# Side-chain swaps in a minibinder against a VRR-NUC domain-containing protein

The target was a VRR-NUC domain-containing protein from the Terrabacteria group.

Target sequence: MAEIEKDVEAYLKRKVTARGGLCMKFVSPGLSGVPDRIVVLDGQIVFVEMKKPGGRPRPLQVRIITLLRNQGCWVEVVDTKERAERLVEEIASRATRVSTLQR

Starting minibinder: QKENKEIRAVKKLIEQIAGVGDKESEEKILKDLRKFYEESKENEFIRNIFKALYKLFKVIAKFFKKEKDKDKDKDQ

Modelled complex:
Amino acid sequence: MAEIEKDVEAYLKRKVTARGGLCMKFVSPGLSGVPDRIVVLDGQIVFVEMKKPGGRPRPLQVRIITLLRNQGCWVEVVDTKERAERLVEEIASRATRVSTLQR
Amino acid sequence: QKENKEIRAVKKLIEQIAGVGDKESEEKILKDLRKFYEESKENEFIRNIFKALYKLFKVIAKFFKKEKDKDKDKDQ
Repeated sequence: MAEIEKDVEAYLKRKVTARGGLCMKFVSPGLSGVPDRIVVLDGQIVFVEMKKPGGRPRPLQVRIITLLRNQGCWVEVVDTKERAERLVEEIASRATRVSTLQR
Repeated sequence: QKENKEIRAVKKLIEQIAGVGDKESEEKILKDLRKFYEESKENEFIRNIFKALYKLFKVIAKFFKKEKDKDKDKDQ
């Protein structure tokens, strides 16, 4: 079954909100290359570019992603429900590691 | 039911950053970021969120300044 971008986006939002997180749509009228979603969960913030399966970020999106990553921001490209699920699991894993290190 | 005060501030900043497009909006965002960051000094997780939002803002603002210079050159 082919997944479409809106299905993956809805899945990510559902998984994030089920865990008590925030998944906000991010739309900048003045800069079309910004990530589609901002995820806040377990004390982590992730900028997420949504794509249909097999989709690639456009050149402007790649530039913005690169600039954000160079600033130390966590940016992911999510194109499947599986990748969305793995992102949520990684957020939880990082929250555990941060708590341990802060001890 | 009740949203955490800090989460409301995060939502507000995200919306402001999305709408940035002029000097007045940039100044407002910086003012609010500074305020919320100082108000959250005992909450490390929230402060990290505001740091990331500041980084997002810097990237977007740099891009707009670069586009303005490019447009200025074209107009000359």

All structures and outcomes described here were computed rather than measured.

## Design 1

Swapping E15Q, A52L and L53K into the starting minibinder gave a far poorer predicted binder. No reliable binding pose emerged. Binder A52 and L53, in helix 3, had both rested on target I45, so added bulk or a charge against this hydrophobic strand may have been responsible. Binder E15 had only grazed target M24.

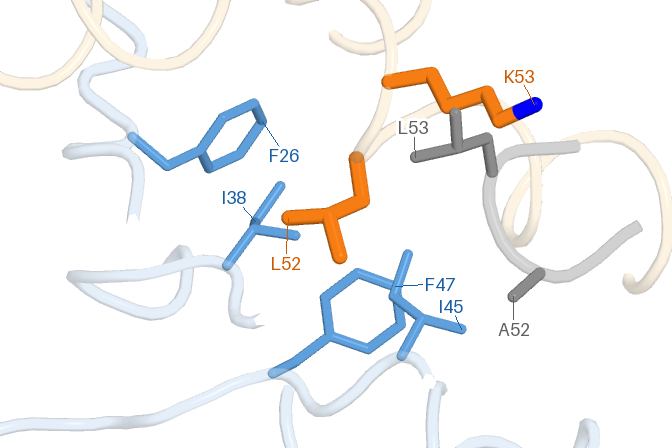
A52L and L53K, laid onto the earlier pose near target F26, I38, I45 and F47, with old side chains gray, new ones orange and target residues blue. These views use one predicted model apiece and draw its polar contacts as dashes; a bond that most other predictions lack is treated as absent in the text.

## Design 2

With I17F and K58W, the design was a poorer predicted binder than the start. In binder helix 1, F17 met target F26 as isoleucine had, but binder W58 lost lysine's hydrogen bond to target Q71. Binder A18 and L53 also lost their packing, so the larger rings may have disturbed the wider fit.

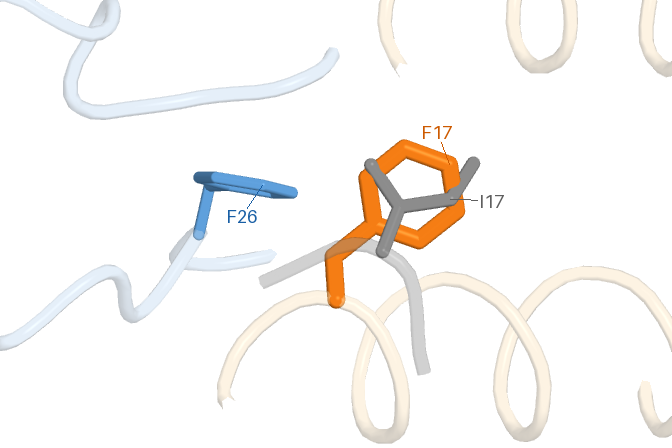
I17F beside target F26.

## Design 3

A18F, L53I and I60V together made a far poorer predicted binder, with no dependable pose. Binder A18 had lain against target F26, perhaps leaving no room for a ring. Binder L53 had covered target I45, and binder I60 had reached target F26, L31 and V34; reshaping or shortening them could also have spoiled the packing.

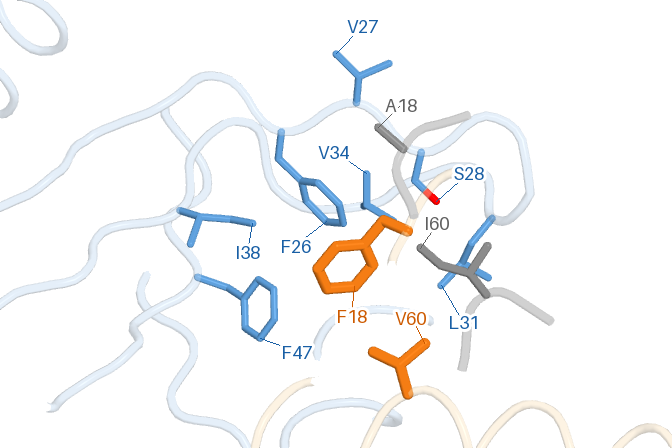
A18F and I60V among target F26, S28, L31 and V34.

## Design 4

The pair E44R and F64A produced a poorer predicted binder. Binder R44 gained a hydrogen bond to target Q102, but A64 no longer reached target G30. Binder I17, L56 and I60 also lost hydrophobic contacts, which probably outweighed the new polar one.

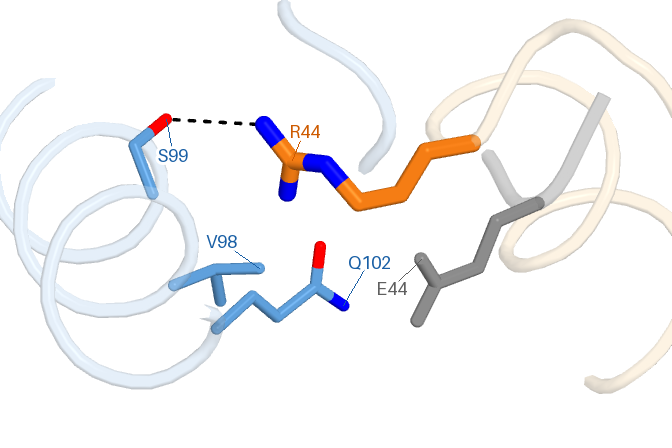
E44R near target V98, S99 and Q102.

## Design 5

After E15D, F63M and K66A, predicted binding was about unchanged, and the start remained the best design so far. Binder M63 kept much of phenylalanine's packing, trading target L60 for L67. Alanine at binder 66 removed a positive charge near target R63, while binder D15 still only brushed target M24.

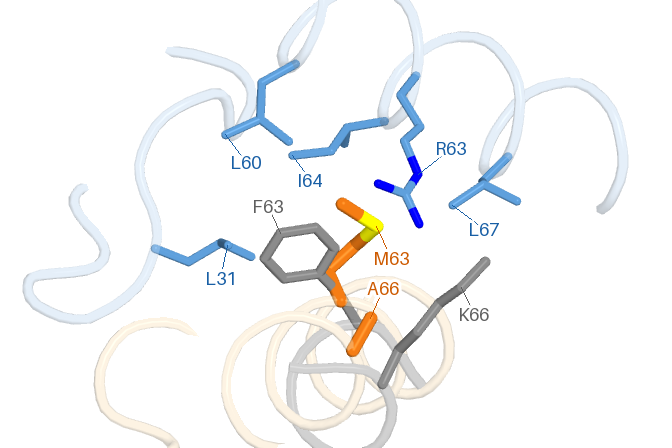
F63M and K66A near target L31, R63, I64 and L67.

## Design 6

The design carrying K2Y and K55R was a poorer predicted binder, and its pose was uncertain. Binder K2, in a loop, had made no lasting contact. Binder K55 had packed against target Q71 and C73 and hydrogen-bonded to the Q71 backbone. These contacts did not reveal which swap mattered.

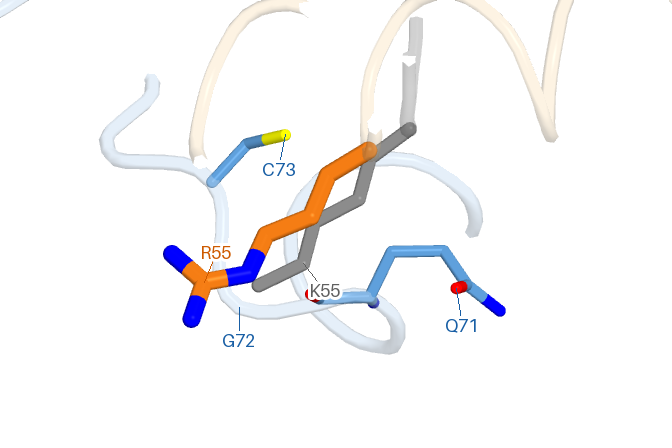
K55R beside target Q71, G72 and C73.

## Design 7

A far poorer predicted binder resulted from I14Q, A18P and E44N. It could not be placed reliably on the target. Binder I14 had sat among target M24, F26 and I38, an unlikely home for a polar amide, and proline at binder 18 may have distorted helix 1. Binder E44 had scarcely reached target Q102.

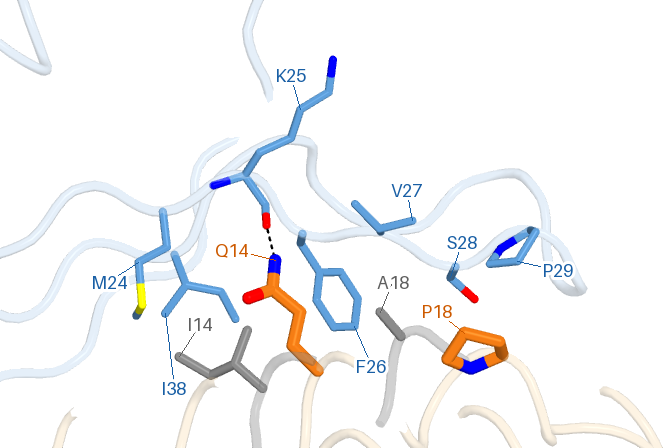
I14Q and A18P near target M24, F26, S28 and I38.

## Design 8

Combining V10I with K66E gave a better predicted binder, which became the best design so far. Binder I10, like valine, only skimmed target L22 and V40. Binder E66 made no persistent contact, but replaced a positive charge near target R63 with a negative one. Charge complementarity may have helped, although merely removing the lysine in design 5 had brought no evident gain.

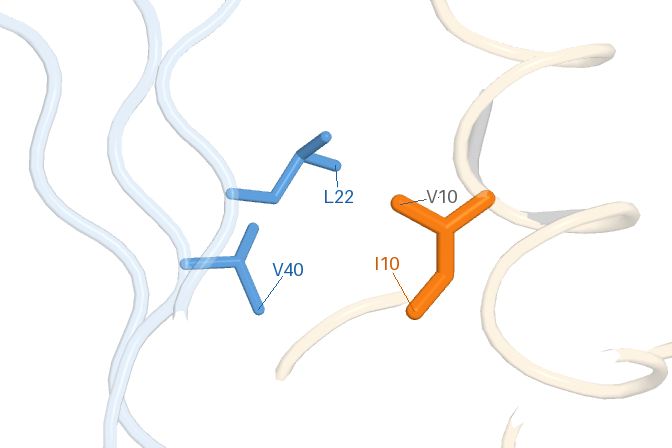
V10I beside target L22 and V40.

## Design 9

Adding K55R, L56F and K72G left predicted binding about level with design 8, which was retained. Binder R55 preserved the hydrogen bond to the target Q71 backbone, and F56 took over leucine's contacts with target F26, F47 and L68. Binder 72 made no steady contact either way. Gains and losses elsewhere seemed to cancel.

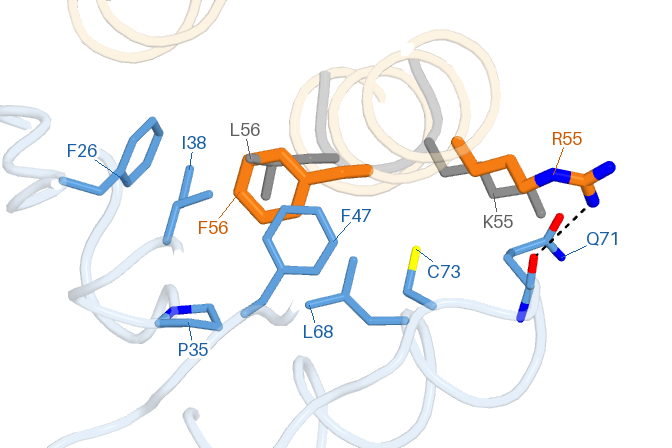
L56F and K55R near target F26, F47, L68 and Q71.

## Design 10

K55R paired with F63L yielded a poorer predicted binder than design 8. Binder R55 kept lysine's contacts, whereas the smaller L63 held target L31, I64 and L67 but lost L60 and R63. Binder I49, A52 and L56 also gave up hydrophobic contacts, so the cost could not be assigned to either swap.

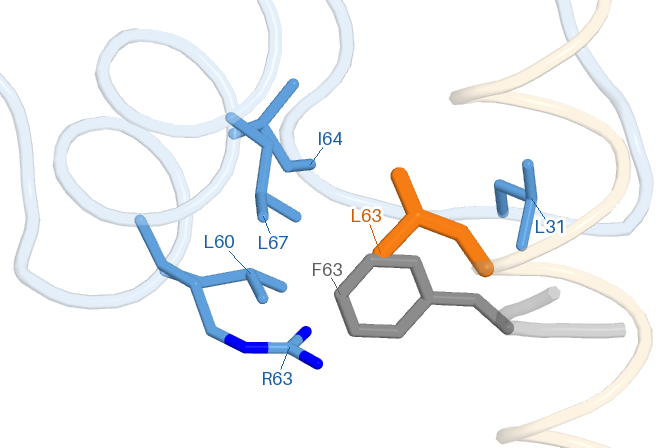
F63L among target L31, L60, R63, I64 and L67.

## Design 11

With L56I and I60W, the design was a poorer predicted binder. Binder W60 spread across target F26, L31, V34, F47 and L68 and hydrogen-bonded to S28. However, binder I56 lost target F26 and L68, the pose shifted, and binder I17 and I49 lost packing. The large indole may have gained its contacts at other residues' expense.

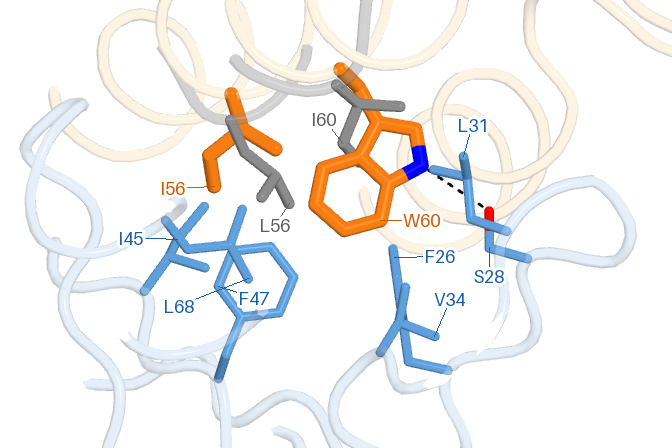
I60W and L56I near target F26, S28, F47 and L68, with the old binder laid onto the new pose.

## Design 12

A52G, L56F and K58L made a better predicted binder, replacing design 8 as the best design so far. Binder F56 packed against target F26, F47 and L68, while G52, a helical turn away, drew back from target I45 and F47. Since L56F had brought no net gain in design 9, glycine may have made room for the ring, though binder L58, lightly touching target Q71, could also have contributed. Binder A18 and N48 gained hydrogen bonds to target S28 and the G43 backbone, respectively, while K55 lost its bond to target Q71.

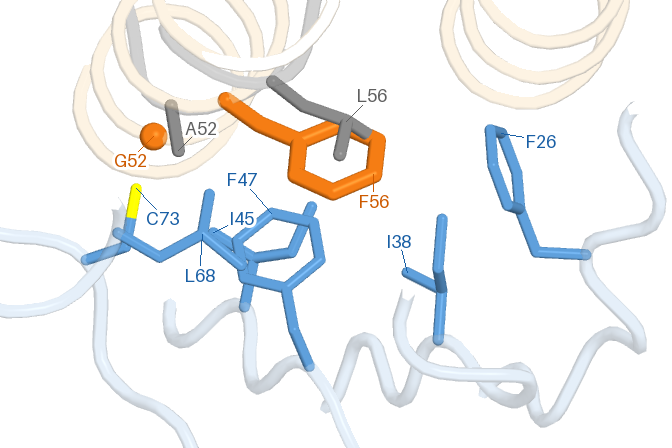
L56F and A52G near target F26, I45, F47 and L68.

## Design 13

Introducing I14V and F63L gave a better predicted binder than design 12, and both swaps were carried forward. Binder V14 kept target M24 and I38 but released F26; binder L63 kept target L31 and I64 but released L60 and R63. Meanwhile, binder I7 and E44 gained packing on target L22 and Q102. The smaller side chains perhaps let the helices settle differently. Given design 10, the effect of F63L probably depended on the accompanying swaps.

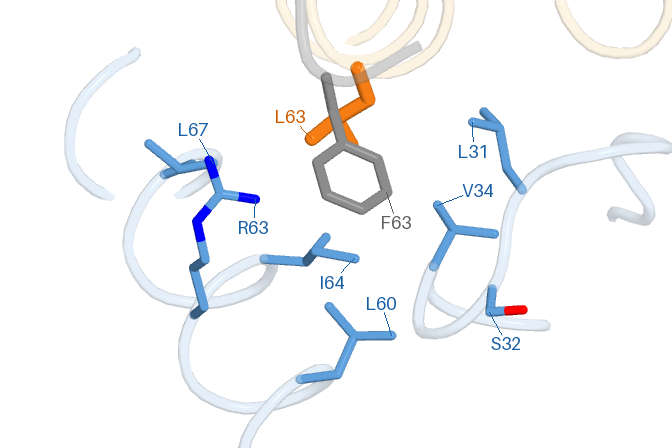
F63L near target L31, V34, R63 and I64.

## Design 14

E44D, E66A and E67I made little difference to predicted binding, so design 13 stood. Binder D44 fell short of target Q102, and A66 gave up the salt bridge that E66 now formed with target R63. New packing of binder I67 on target L31 may have compensated, or the lost contacts may have mattered little.

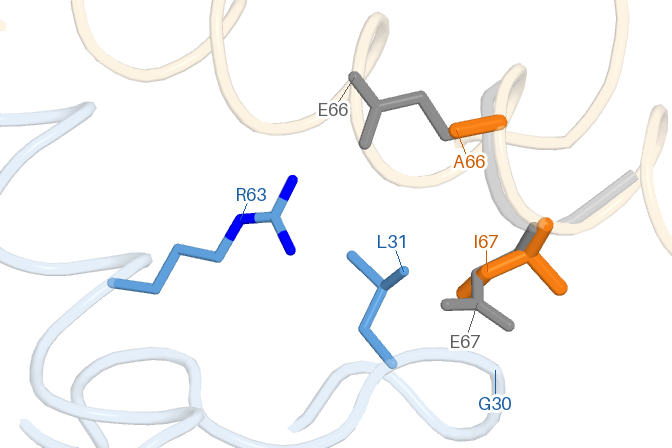
E67I and E66A near target G30, L31 and R63.

## Design 15

The swaps A18V and I49N gave a far poorer predicted binder, without a credible pose. Binder A18 had packed on target F26 while its backbone hydrogen-bonded to S28, a close approach that branched valine might obstruct. Binder I49 had covered target V40, G43 and I45, a largely nonpolar surface ill suited to asparagine.

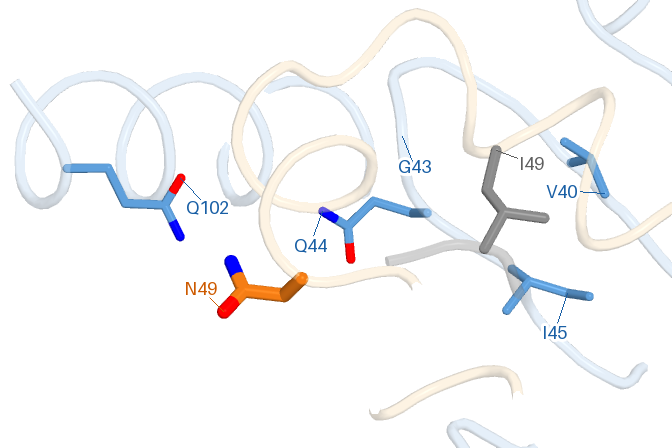
I49N, laid onto the earlier pose near target V40, G43 and I45.

## Design 16

With I10L, I17A and E67D, the design was a far poorer predicted binder. Binder L10 still packed on target V40, and D67 remained marginal. Binder A17, however, hardly reached target F26, and neighboring A18 lost its backbone hydrogen bond to target S28. A looser hold on this target loop was a plausible cause.

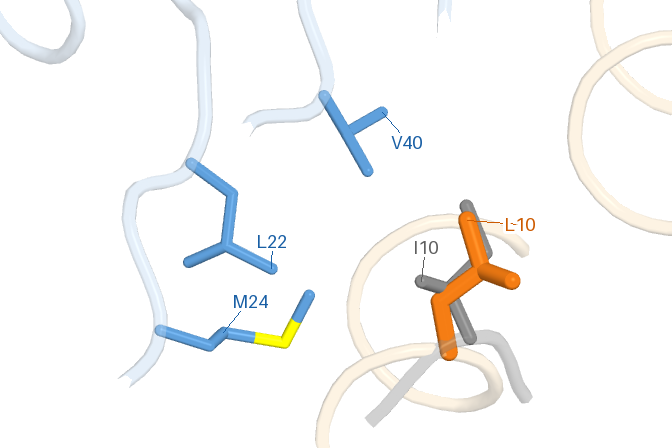
I10L beside target L22, M24 and V40.

## What the target wants from a binder

Design 13 was the best overall and a far better predicted binder than the start, with a confidently modelled interface. It carried V10I, I14V, A52G, L56F, K58L, F63L and K66E.

Final sequence: QKENKEIRAIKKLVEQIAGVGDKESEEKILKDLRKFYEESKENEFIRNIFKGLYKFFLVIAKLFKEEKDKDKDKDQ

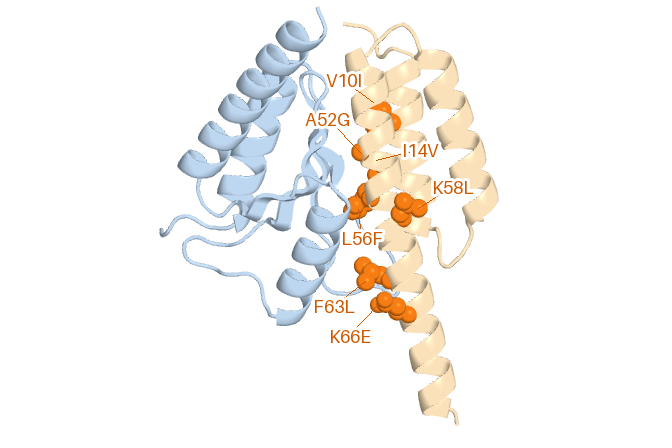
The final complex, with the target pale blue, the binder pale orange and side chains that differ from the start as orange spheres.

The predictions favored hydrophobic side chains of closely matched size on helices 1 and 3, although no swap was tested alone. At the center, binder I17, A18, F56 and I60 surrounded target F26, with F56 also reaching target F47 and L68. Aliphatic binder residues covered the neighboring strands: I7, I10 and V14 over target L22, V40, M24 and I38, and I49 and L53 over target I45. Binder V59, L63 and F64 extended this cover to target L67, I64 and L31.

Small residues were favored at binder 18 and 52, with glycine at 52 accompanying phenylalanine at 56. At the rim, binder N48 hydrogen-bonded to the target G43 backbone, and glutamate at binder 66 suited target R63, although its salt bridge appeared dispensable.

The predictions argued against polar or charged residues at binder 14, 49 and 53, anything larger than alanine at 18 or 52, alanine at 17 or 64, and tryptophan at 58 or 60. New contacts were no guarantee of better predicted binding when the surrounding packing suffered.